# Fitting an antibody to the helix and strands of P47K

How can antibody loops cover a patch of nonpolar side chains while accommodating the charged groups and backbone among them? This is the problem posed by a site of helix and strands on cobalamin synthesis protein P47K, from Betaproteobacteria. All structures and binding effects here are model predictions, and experiments might disagree.

Target sequence: MHHHRDDIHSFVFESERAFDPMKLERYIGSLTSVYGPDMLRYKGVLYLDGVDRRVVFQGVHMLAVSDALDPWGTRTPSSKIVFIGRNLPEEAICRGLATCLVR

Starting antibody Fv: VH: EVQLVESGGGLIQPGGSLRLSCSASEFTLSDYYMTWVRQAPGKGLEWVSIIFFNGSTNYADSVKGRFSISRDDSRNTLYLQMNSLRAEDTAVYYCARVGAFFLAGFYGGSEEIWGQGTMVTVSS VL: QSALTQPPSASGSPGQSVTISCTGTRSDGGKLYGVSWYQQHPGKAPKLIISEVSKRPSGVPARFSGSKSGNRASLTVSGLQTEDEADYYCSSIDLDTATFVFGTGTKVTVL

The two are predicted to dock like this:
Amino acid sequence: MHHHRDDIHSFVFESERAFDPMKLERYIGSLTSVYGPDMLRYKGVLYLDGVDRRVVFQGVHMLAVSDALDPWGTRTPSSKIVFIGRNLPEEAICRGLATCLVR
Amino acid sequence: EVQLVESGGGLIQPGGSLRLSCSASEFTLSDYYMTWVRQAPGKGLEWVSIIFFNGSTNYADSVKGRFSISRDDSRNTLYLQMNSLRAEDTAVYYCARVGAFFLAGFYGGSEEIWGQGTMVTVSS
Amino acid sequence: QSALTQPPSASGSPGQSVTISCTGTRSDGGKLYGVSWYQQHPGKAPKLIISEVSKRPSGVPARFSGSKSGNRASLTVSGLQTEDEADYYCSSIDLDTATFVFGTGTKVTVL
């Protein structure tokens, strides 16, 4: 027997531009205050300005954690963030994330 | 200096109420995640509650429904309202500014700051 | 009750290394999130010595190091000194309940 969940969906944000870590944290905090109950999970790999290591992170509602892993090495640094939730405004979230990128 | 000072501890009867205060010096509480952590005599650390800088709160199951964390931004003071106190709530209560949460360690991260603690004894 | 298990005690002589484990009890792959380690001397507030699994805050000696594999995190104190005698606690985030948890604590004795 399967359970149908209308309006749950996922989307991905990707960028080869580095995030400003303070801007990103404050944006995620603001995002969860607006969409908290509907933002079920978000996770990914972050390319952070000033950090030579891959940073993985995972979040559920208001709580998120990160770990620094191995250096980027020869890999092209990039971020990939997956969001899973109900009725999330994909375009608005992706625009907000883009404001956290360094030039 | 950046510091936290707890107050309001004392002796209270079971079923009573008590409000703890945590005054912050030289930083703005609402810019940080703030927590209460307690330690019963001779026992380990137990997380009690958190308030996020966006005002959201969460609690340990052992205190949910009885304790309430809040802050007064005009007084730069964190509170823990403790109701329906029980003997097992006897502990030193610390407030703490979370120093390493999510990405804080990557942007010149704030130092984690703990208060000295205030003792709450729940006894007949 | 804590969801993180630590050995109750550990000991070593000056100059030796001591490793303390911190084990989660989750069955879903055993991952620990946001692991920190705290040192507490008697009568004092806890002090953060490791954050984000392996990161040392400013002022923490290099002889303290952290690591994680699966549901197990470790704190290693190398070159043990008498001032390292203290209680040590790990902590992590329980993402299922959106709560924080501490380990059961380990008393380190310097012999």

The prefixes H: and L: mark the antibody's heavy and light chains, and unprefixed residues belong to the target. Numbering is sequential along each chain. Each mutant is built on and compared with the working design, the best so far.

## CDR-H2 and its neighboring loops

What does H:F52Y/H:F53T/H:A100H/L:L95F do to the starting design? H:Phe52 lies against Met62 and Leu63, H:Phe53 grazes Glu25 and Arg26, H:Ala100 has no steady contact, and L:Leu95 touches Gln58.

Result: Predicted affinity rises, and this becomes the working design. L:Phe95 spreads across Gln58, Gly59, Val60 and Val65, while H:Tyr52 keeps the old contacts and H:Tyr33 gains a hydrogen bond to the Met62 backbone. Broader coverage by the new phenylalanine may help, though no mutation is isolated.

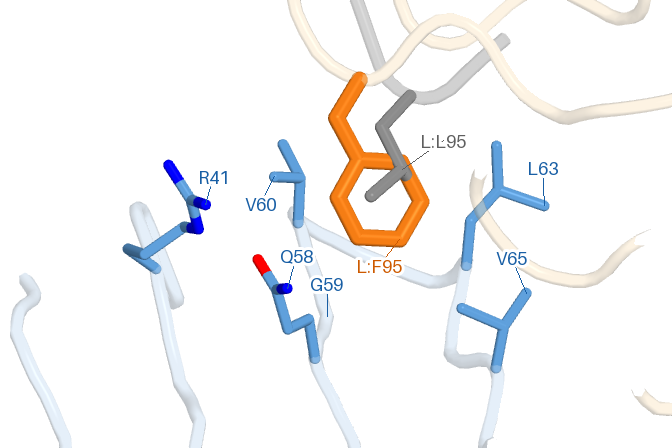
L:L95F beside Gln58, Gly59, Val60 and Val65, with the old side chain gray, the new one orange and target residues blue. Throughout, dashed lines are the polar contacts of just the one model drawn; the text follows the consensus of the predictions, so the two can differ.

How does H:N54S/H:L103M/H:F106M/L:I93Y fare? H:Asn54 hydrogen-bonds to the Ser33 backbone, and L:Ile93 touches Val65. H:Leu103 meets Pro21, Leu24 and Glu25, while H:Phe106 covers Pro21, Leu48, Val51 and Val55.

Result: The mutant is far less likely to bind, by the model, which cannot place it reliably. Flexible methionines may fit the nonpolar patch poorly, but the other mutations could also be responsible.

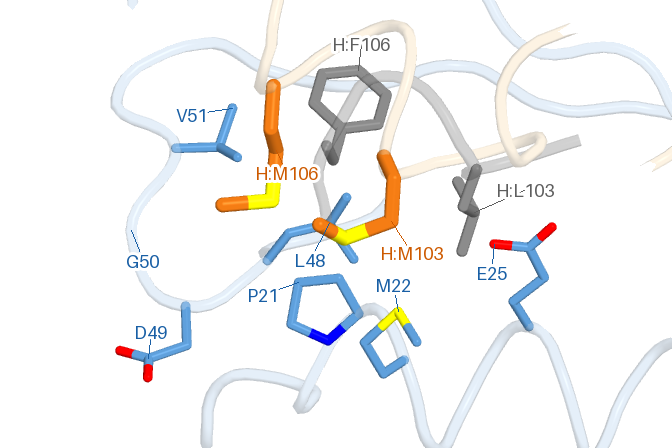
H:F106M and H:L103M near Pro21, Glu25, Leu48 and Val51.

What follows from H:N54V/H:F101E? H:Asn54 touches Met62 as well as bonding to Ser33, and H:Phe101 rests against Glu25.

Result: Predicted affinity is much higher, and both mutations are carried forward. H:Val54 touches Ser33 without a hydrogen bond, and H:Glu101 lies against Glu25. These contacts do not explain the gain, since neighboring acids would ordinarily repel.

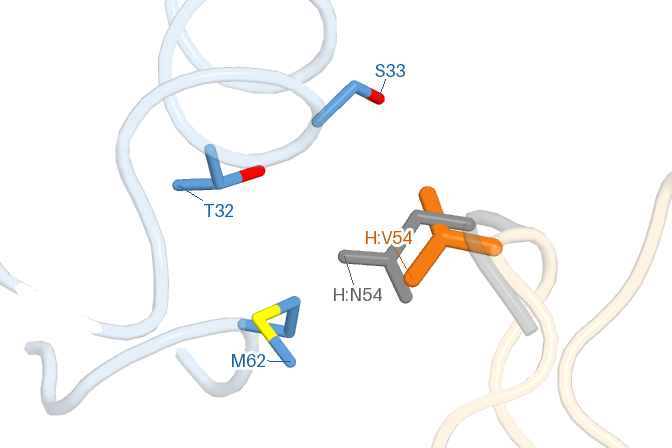
H:N54V with Thr32, Ser33 and Met62.

What about H:T53N/H:V54N? H:Thr53 has no lasting contact, and H:Val54 leans on Ser33.

Result: The pair is predicted to be beneficial and joins the working design. H:Asn53 brushes Ser33, and H:Asn54 restores the backbone hydrogen bond, which valine's side chain cannot make. This hints that the previous gain came from H:Glu101.

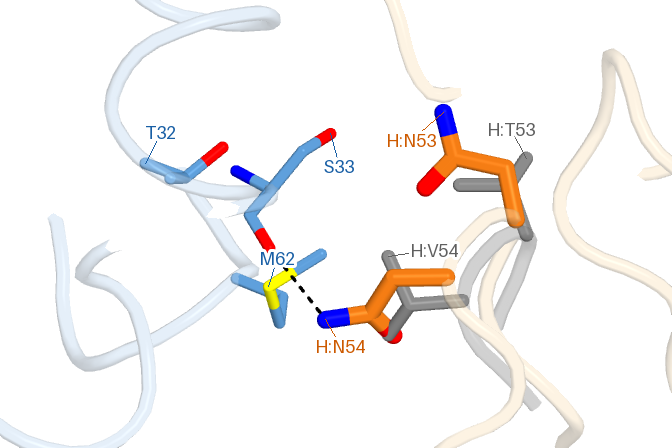
H:V54N and H:T53N near Thr32, Ser33 and Met62.

## CDR-H3 and the helix

How does H:Y107K/L:F95L compare? H:Tyr107 covers Pro21, Met22 and Glu25 and hydrogen-bonds to Glu25. L:Phe95 spans Gln58 through Val60, plus Val65.

Result: Predicted affinity falls sharply, so the working design stays. H:Lys107 finds no steady partner, even in acidic Glu25, and L:Leu95 touches only Arg41 and Gly59. Lost aromatic packing at either position may be the cause.

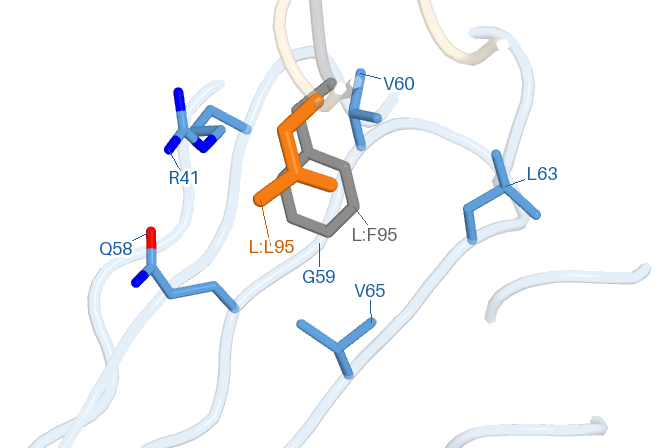
L:F95L among Arg41, Gln58, Gly59, Val60 and Val65.

What happens with H:Y52W/H:N54G/H:F106K/H:Y107V? H:Tyr52 touches Met62 and Leu63, H:Asn54 bonds to Ser33, and H:Phe106 and H:Tyr107 both meet Pro21.

Result: The set is predicted to be strongly deleterious, and no dependable pose emerges. Burying lysine's charge against Leu48, Val51 and Val55 would be costly, although that is only one possible cause.

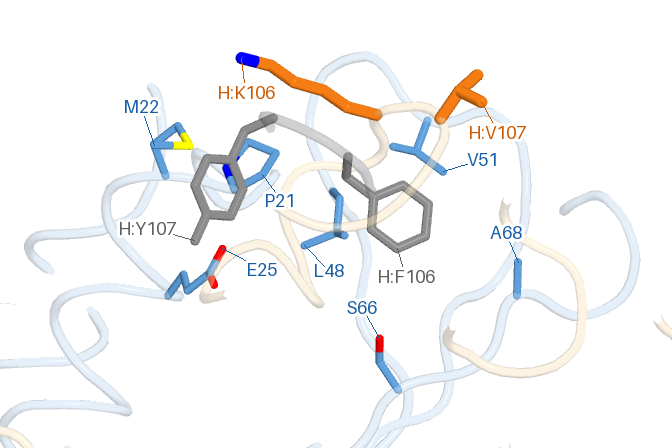
H:F106K and H:Y107V near Pro21, Met22, Glu25, Leu48 and Val51.

Does H:S56D/H:G105P alter the prediction? Neither H:Ser56 nor H:Gly105 touches the target consistently.

Result: The pair is predicted to be neutral and is not adopted. H:Asp56 just reaches Met62, and H:Pro105 makes no steady contact. Both positions seem peripheral enough to tolerate these substitutions.

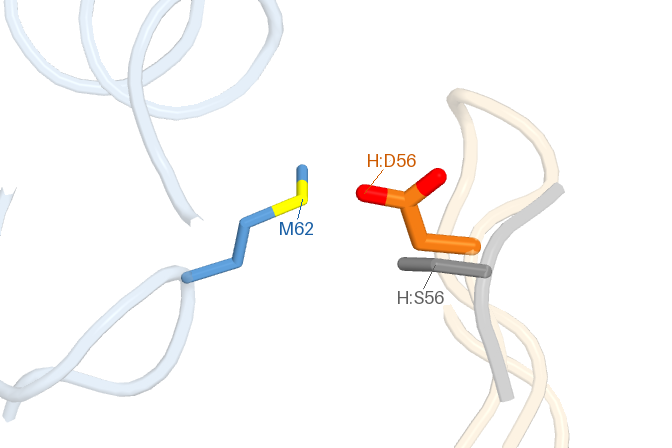
H:S56D beside Met62.

## CDR-L3 and the strands

What is the effect of H:Y52F/H:E101F/H:E111F/L:F95L? H:Tyr52 meets Met62 and Leu63, H:Glu101 meets Glu25, H:Glu111 has no steady partner, and L:Phe95 covers the stretch from Gln58 to Val60, plus Val65.

Result: These mutations are expected to reduce affinity greatly. The pose shifts, with H:Phe101 against Ile28 and Ala64. L:Leu95 gives up Val60 and Val65, and H:Asn54 loses its backbone bond. The added nonpolar contacts apparently fail to compensate.

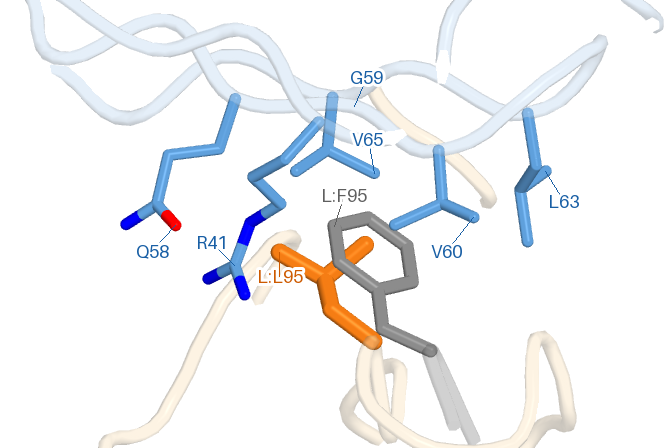
L:F95L near Gln58, Gly59, Val60, Leu63 and Val65.

Where does H:S56D/L:F95L land? H:Ser56 has no regular contact, whereas L:Phe95 touches Gln58, Gly59, Val60 and Val65.

Result: Predicted affinity is lower. H:Asp56 grazes Pro37, and L:Leu95 touches Gln58, Leu63 and Val65 but misses Gly59 and Val60. Because H:S56D was part of a neutral pair, losing the ring is the likelier cause.

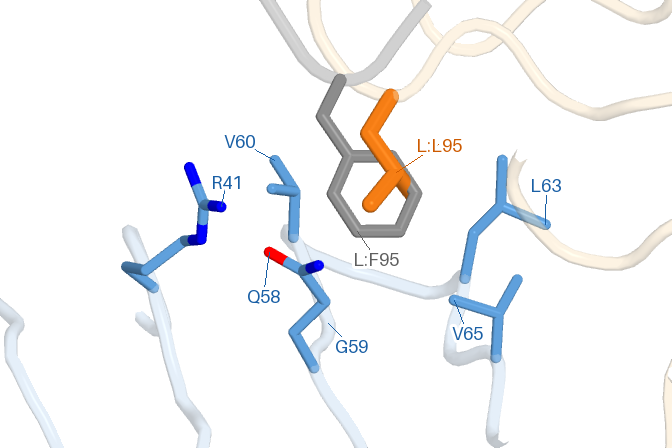
L:F95L with Gln58, Gly59, Val60, Leu63 and Val65.

And H:E101T/L:F95L? H:Glu101 sits against Glu25, and L:Phe95 lies over Val60 and its neighbors.

Result: By the model, this mutant is much less likely to bind. H:Thr101 makes a backbone hydrogen bond with Glu25, while L:Leu95 only skims the strands. The drop exceeds that of the previous mutant, suggesting a separate cost at heavy-chain position 101.

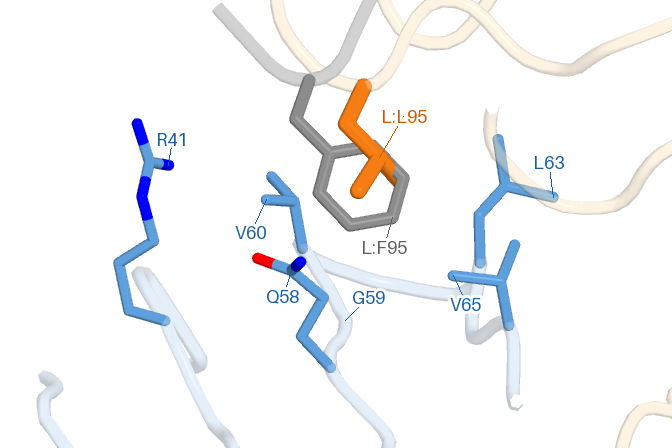
L:F95L facing Gln58, Val60, Leu63 and Val65.

## Around Glu25

What comes of H:E101T/H:Y107K? Both H:Glu101 and H:Tyr107 touch Glu25, and the tyrosine also covers Pro21 and Met22.

Result: Predicted affinity falls steeply. H:Thr101 again bonds to Glu25 through its backbone, but H:Lys107 retains only Pro21, which H:Phe106 no longer touches. Lysine seems a poor substitute for a ring that both packs and donates a hydrogen bond.

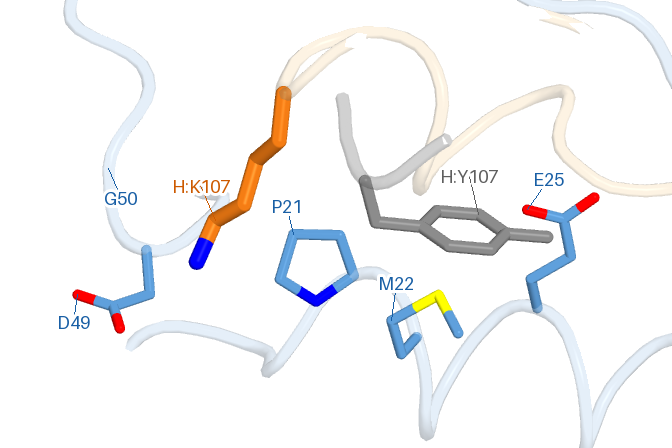
H:Y107K near Pro21, Met22 and Glu25.

How does H:E101T/H:G105P perform? H:Glu101 contacts Glu25, and H:Gly105 has no stable contact.

Result: The combination is predicted to be highly deleterious. H:Thr101 and H:Ala104 gain backbone bonds to Glu25, H:Asn54 loses its bond to Ser33, and H:Pro105 stays clear of the target. The proline appeared tolerable earlier, so suspicion falls on removing the glutamate, though the contacts do not show why.

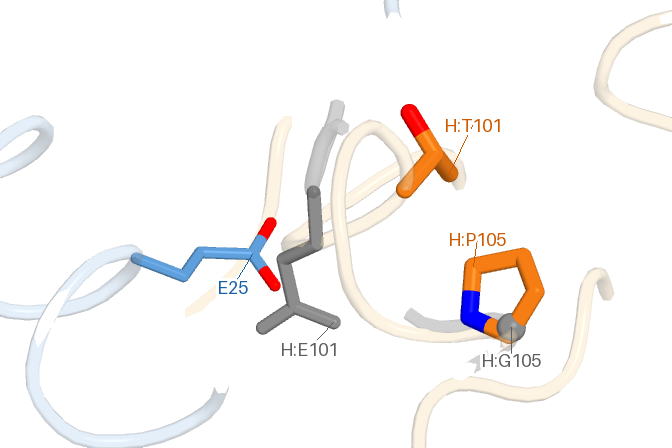
H:E101T and H:G105P with Glu25.

What does H:Y107W/L:Y33N change? H:Tyr107 lies along the helix and bonds to Glu25, while L:Tyr33 rests on Gln58 and Val65.

Result: Predicted affinity is far lower. H:Trp107 scarcely reaches Glu25, and L:Asn33 trades its packing for a hydrogen bond to Gln58. A bigger ring may not fit the helix, and a small amide may leave Val65 less covered.

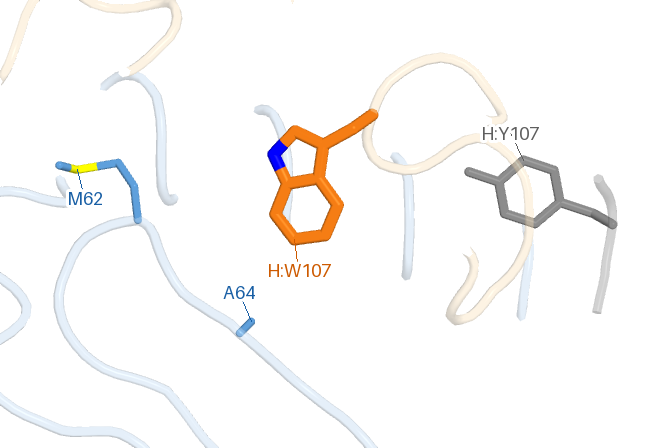
H:Y107W with Met62 and Ala64, the old binder overlaid on the new pose.

## The groove and its flanks

What is the outcome of H:L103Y/L:Y33L/L:E52F/L:V53N? H:Leu103 touches Pro21 and Leu24, with a backbone bond to Glu25. L:Tyr33 and L:Glu52 both meet Val65, the latter also bonding to the Ser66 backbone, and L:Val53 grazes Asp67.

Result: The set is expected to reduce affinity substantially. H:Tyr103 reaches Leu48 but loses Pro21 and the backbone bond. L:Leu33 keeps the old contacts, and L:Asn53 bonds to Asp67, but L:Phe52 cannot bond to Ser66. The bulkier tyrosine may displace CDR-H3, since H:Phe102 also loses its bond to Glu25.

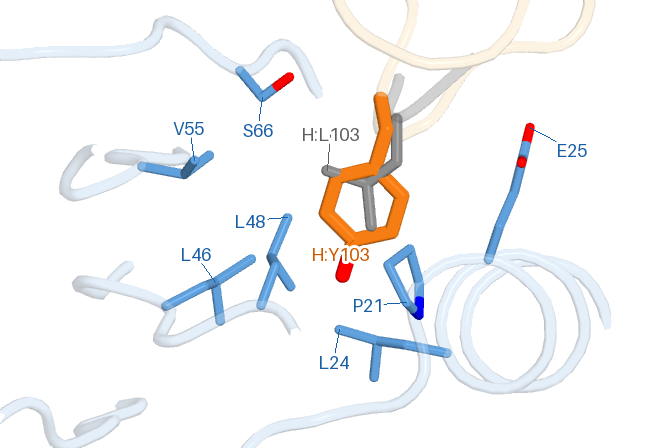
H:L103Y among Pro21, Leu24, Glu25 and Leu48.

How about H:Y33D/H:E101S/H:Y107K/L:F95L? H:Tyr33 touches Met62 and Leu63 and bonds to the Met62 backbone. H:Glu101 and H:Tyr107 meet Glu25, and L:Phe95 covers the strands near Val60.

Result: Binding is far less likely, by the model, and the mutant has no trustworthy pose. Stripping rings from both sides of the site probably removes too much packing, but individual costs cannot be separated.

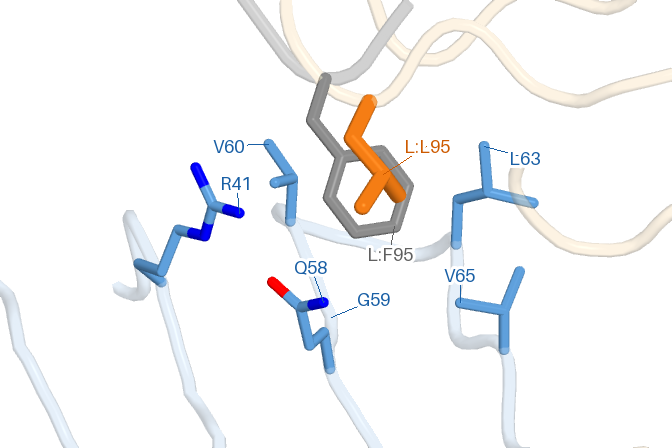
L:F95L with Arg41, Gln58, Gly59, Val60 and Val65.

What does H:F102L/H:Y107R bring? H:Phe102 bridges helix and strands, touching Glu25, Ile28, Phe57, Ala64 and Val65, with backbone bonds to Glu25 and Ser66. H:Tyr107 covers Pro21, Met22 and Glu25.

Result: Predicted affinity falls a long way. H:Leu102 keeps only Ile28 and Ala64, so it probably underfills the groove. H:Arg107, like lysine before it, forms no salt bridge with Glu25.

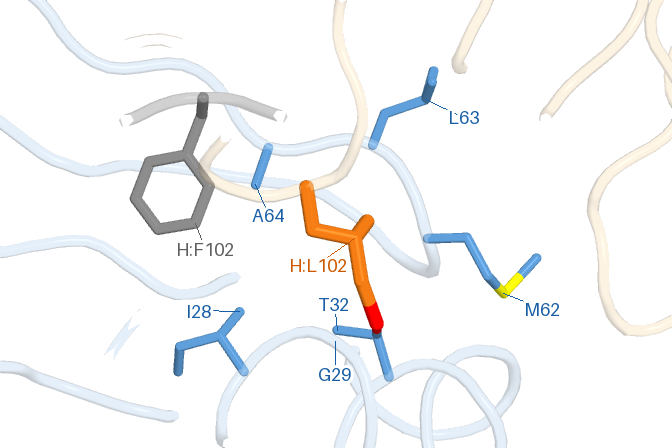
H:F102L near Ile28, Thr32, Leu63 and Ala64, the old binder overlaid on the new pose.

## Met62 and Leu63

How does H:Y52N/L:F95L turn out? H:Tyr52 rests on Met62 and Leu63, and L:Phe95 on Gln58, Gly59, Val60 and Val65.

Result: The pair is predicted to be severely deleterious. H:Asn52 holds only Met62, and L:Leu95 only Gln58. New hydrogen bonds to Ser33 and Gln58 apparently cannot replace the lost packing and backbone bonds.

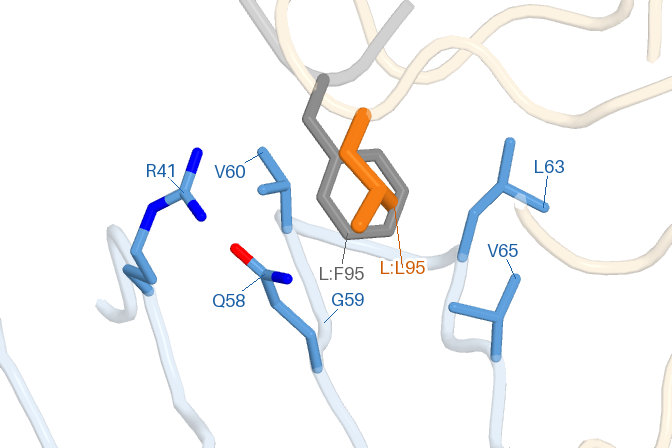
L:F95L alongside Gln58, Gly59, Val60 and Val65.

What happens with H:Y52L/L:D96G? H:Tyr52 contacts Met62 and Leu63, and L:Asp96 lightly touches Arg41.

Result: Predicted affinity is much lower. H:Leu52 misses Leu63, H:Tyr33 stops packing against Met62 and Leu63, and H:Asn54 loses its backbone bond. The ring at heavy-chain position 52 may support its neighbors, although L:Gly96 also gives up the Arg41 contact and could loosen its loop.

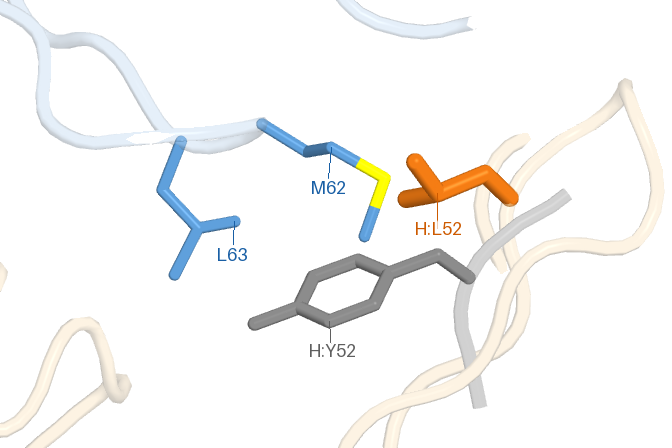
H:Y52L beside Met62 and Leu63.

## What the site asks of a binder

The best design overall is the working design reached with H:T53N/H:V54N. It differs from the start by H:F52Y/H:F53N/H:A100H/H:F101E/L:L95F, has much higher predicted affinity, and is modelled with a confident interface.

Final design: VH: EVQLVESGGGLIQPGGSLRLSCSASEFTLSDYYMTWVRQAPGKGLEWVSIIYNNGSTNYADSVKGRFSISRDDSRNTLYLQMNSLRAEDTAVYYCARVGHEFLAGFYGGSEEIWGQGTMVTVSS VL: QSALTQPPSASGSPGQSVTISCTGTRSDGGKLYGVSWYQQHPGKAPKLIISEVSKRPSGVPARFSGSKSGNRASLTVSGLQTEDEADYYCSSIDFDTATFVFGTGTKVTVL

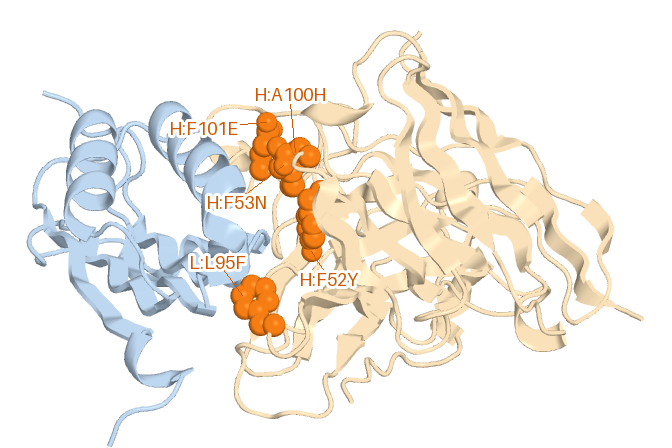
The whole final complex, with the target pale blue, the binder pale orange and side chains that differ from the start as orange spheres.

The predictions favor broad nonpolar coverage secured by hydrogen bonds, many involving backbone. In CDR-H3, H:Phe102 fills the groove by Ile28 and Phe57, H:Leu103 fits against Pro21 and Leu24, and H:Phe106 covers Leu48, Val51 and Val55. H:Tyr107 offers the helix both a ring and a hydroxyl for Glu25. H:Glu101 is also favored, for reasons its contacts leave unclear.

On the strand side, the predictions favor rings: H:Tyr33 and H:Tyr52 at Met62 and Leu63, L:Phe100 at Leu63, and L:Tyr33 and L:Phe95 at Gln58 and Val65. Polar residues line the rim, with H:Asn54 bonding to the Ser33 backbone, L:Glu52 to the Ser66 backbone, and L:Lys68 pairing with Asp67.

Most of these preferences are inferred from combined mutations, and some positions were never varied. Within those limits, the predictions argue against shrinking the contacting rings, enlarging H:Leu103 or H:Tyr107, replacing H:Glu101, or exchanging H:Tyr107 for a positive charge simply because Glu25 is acidic.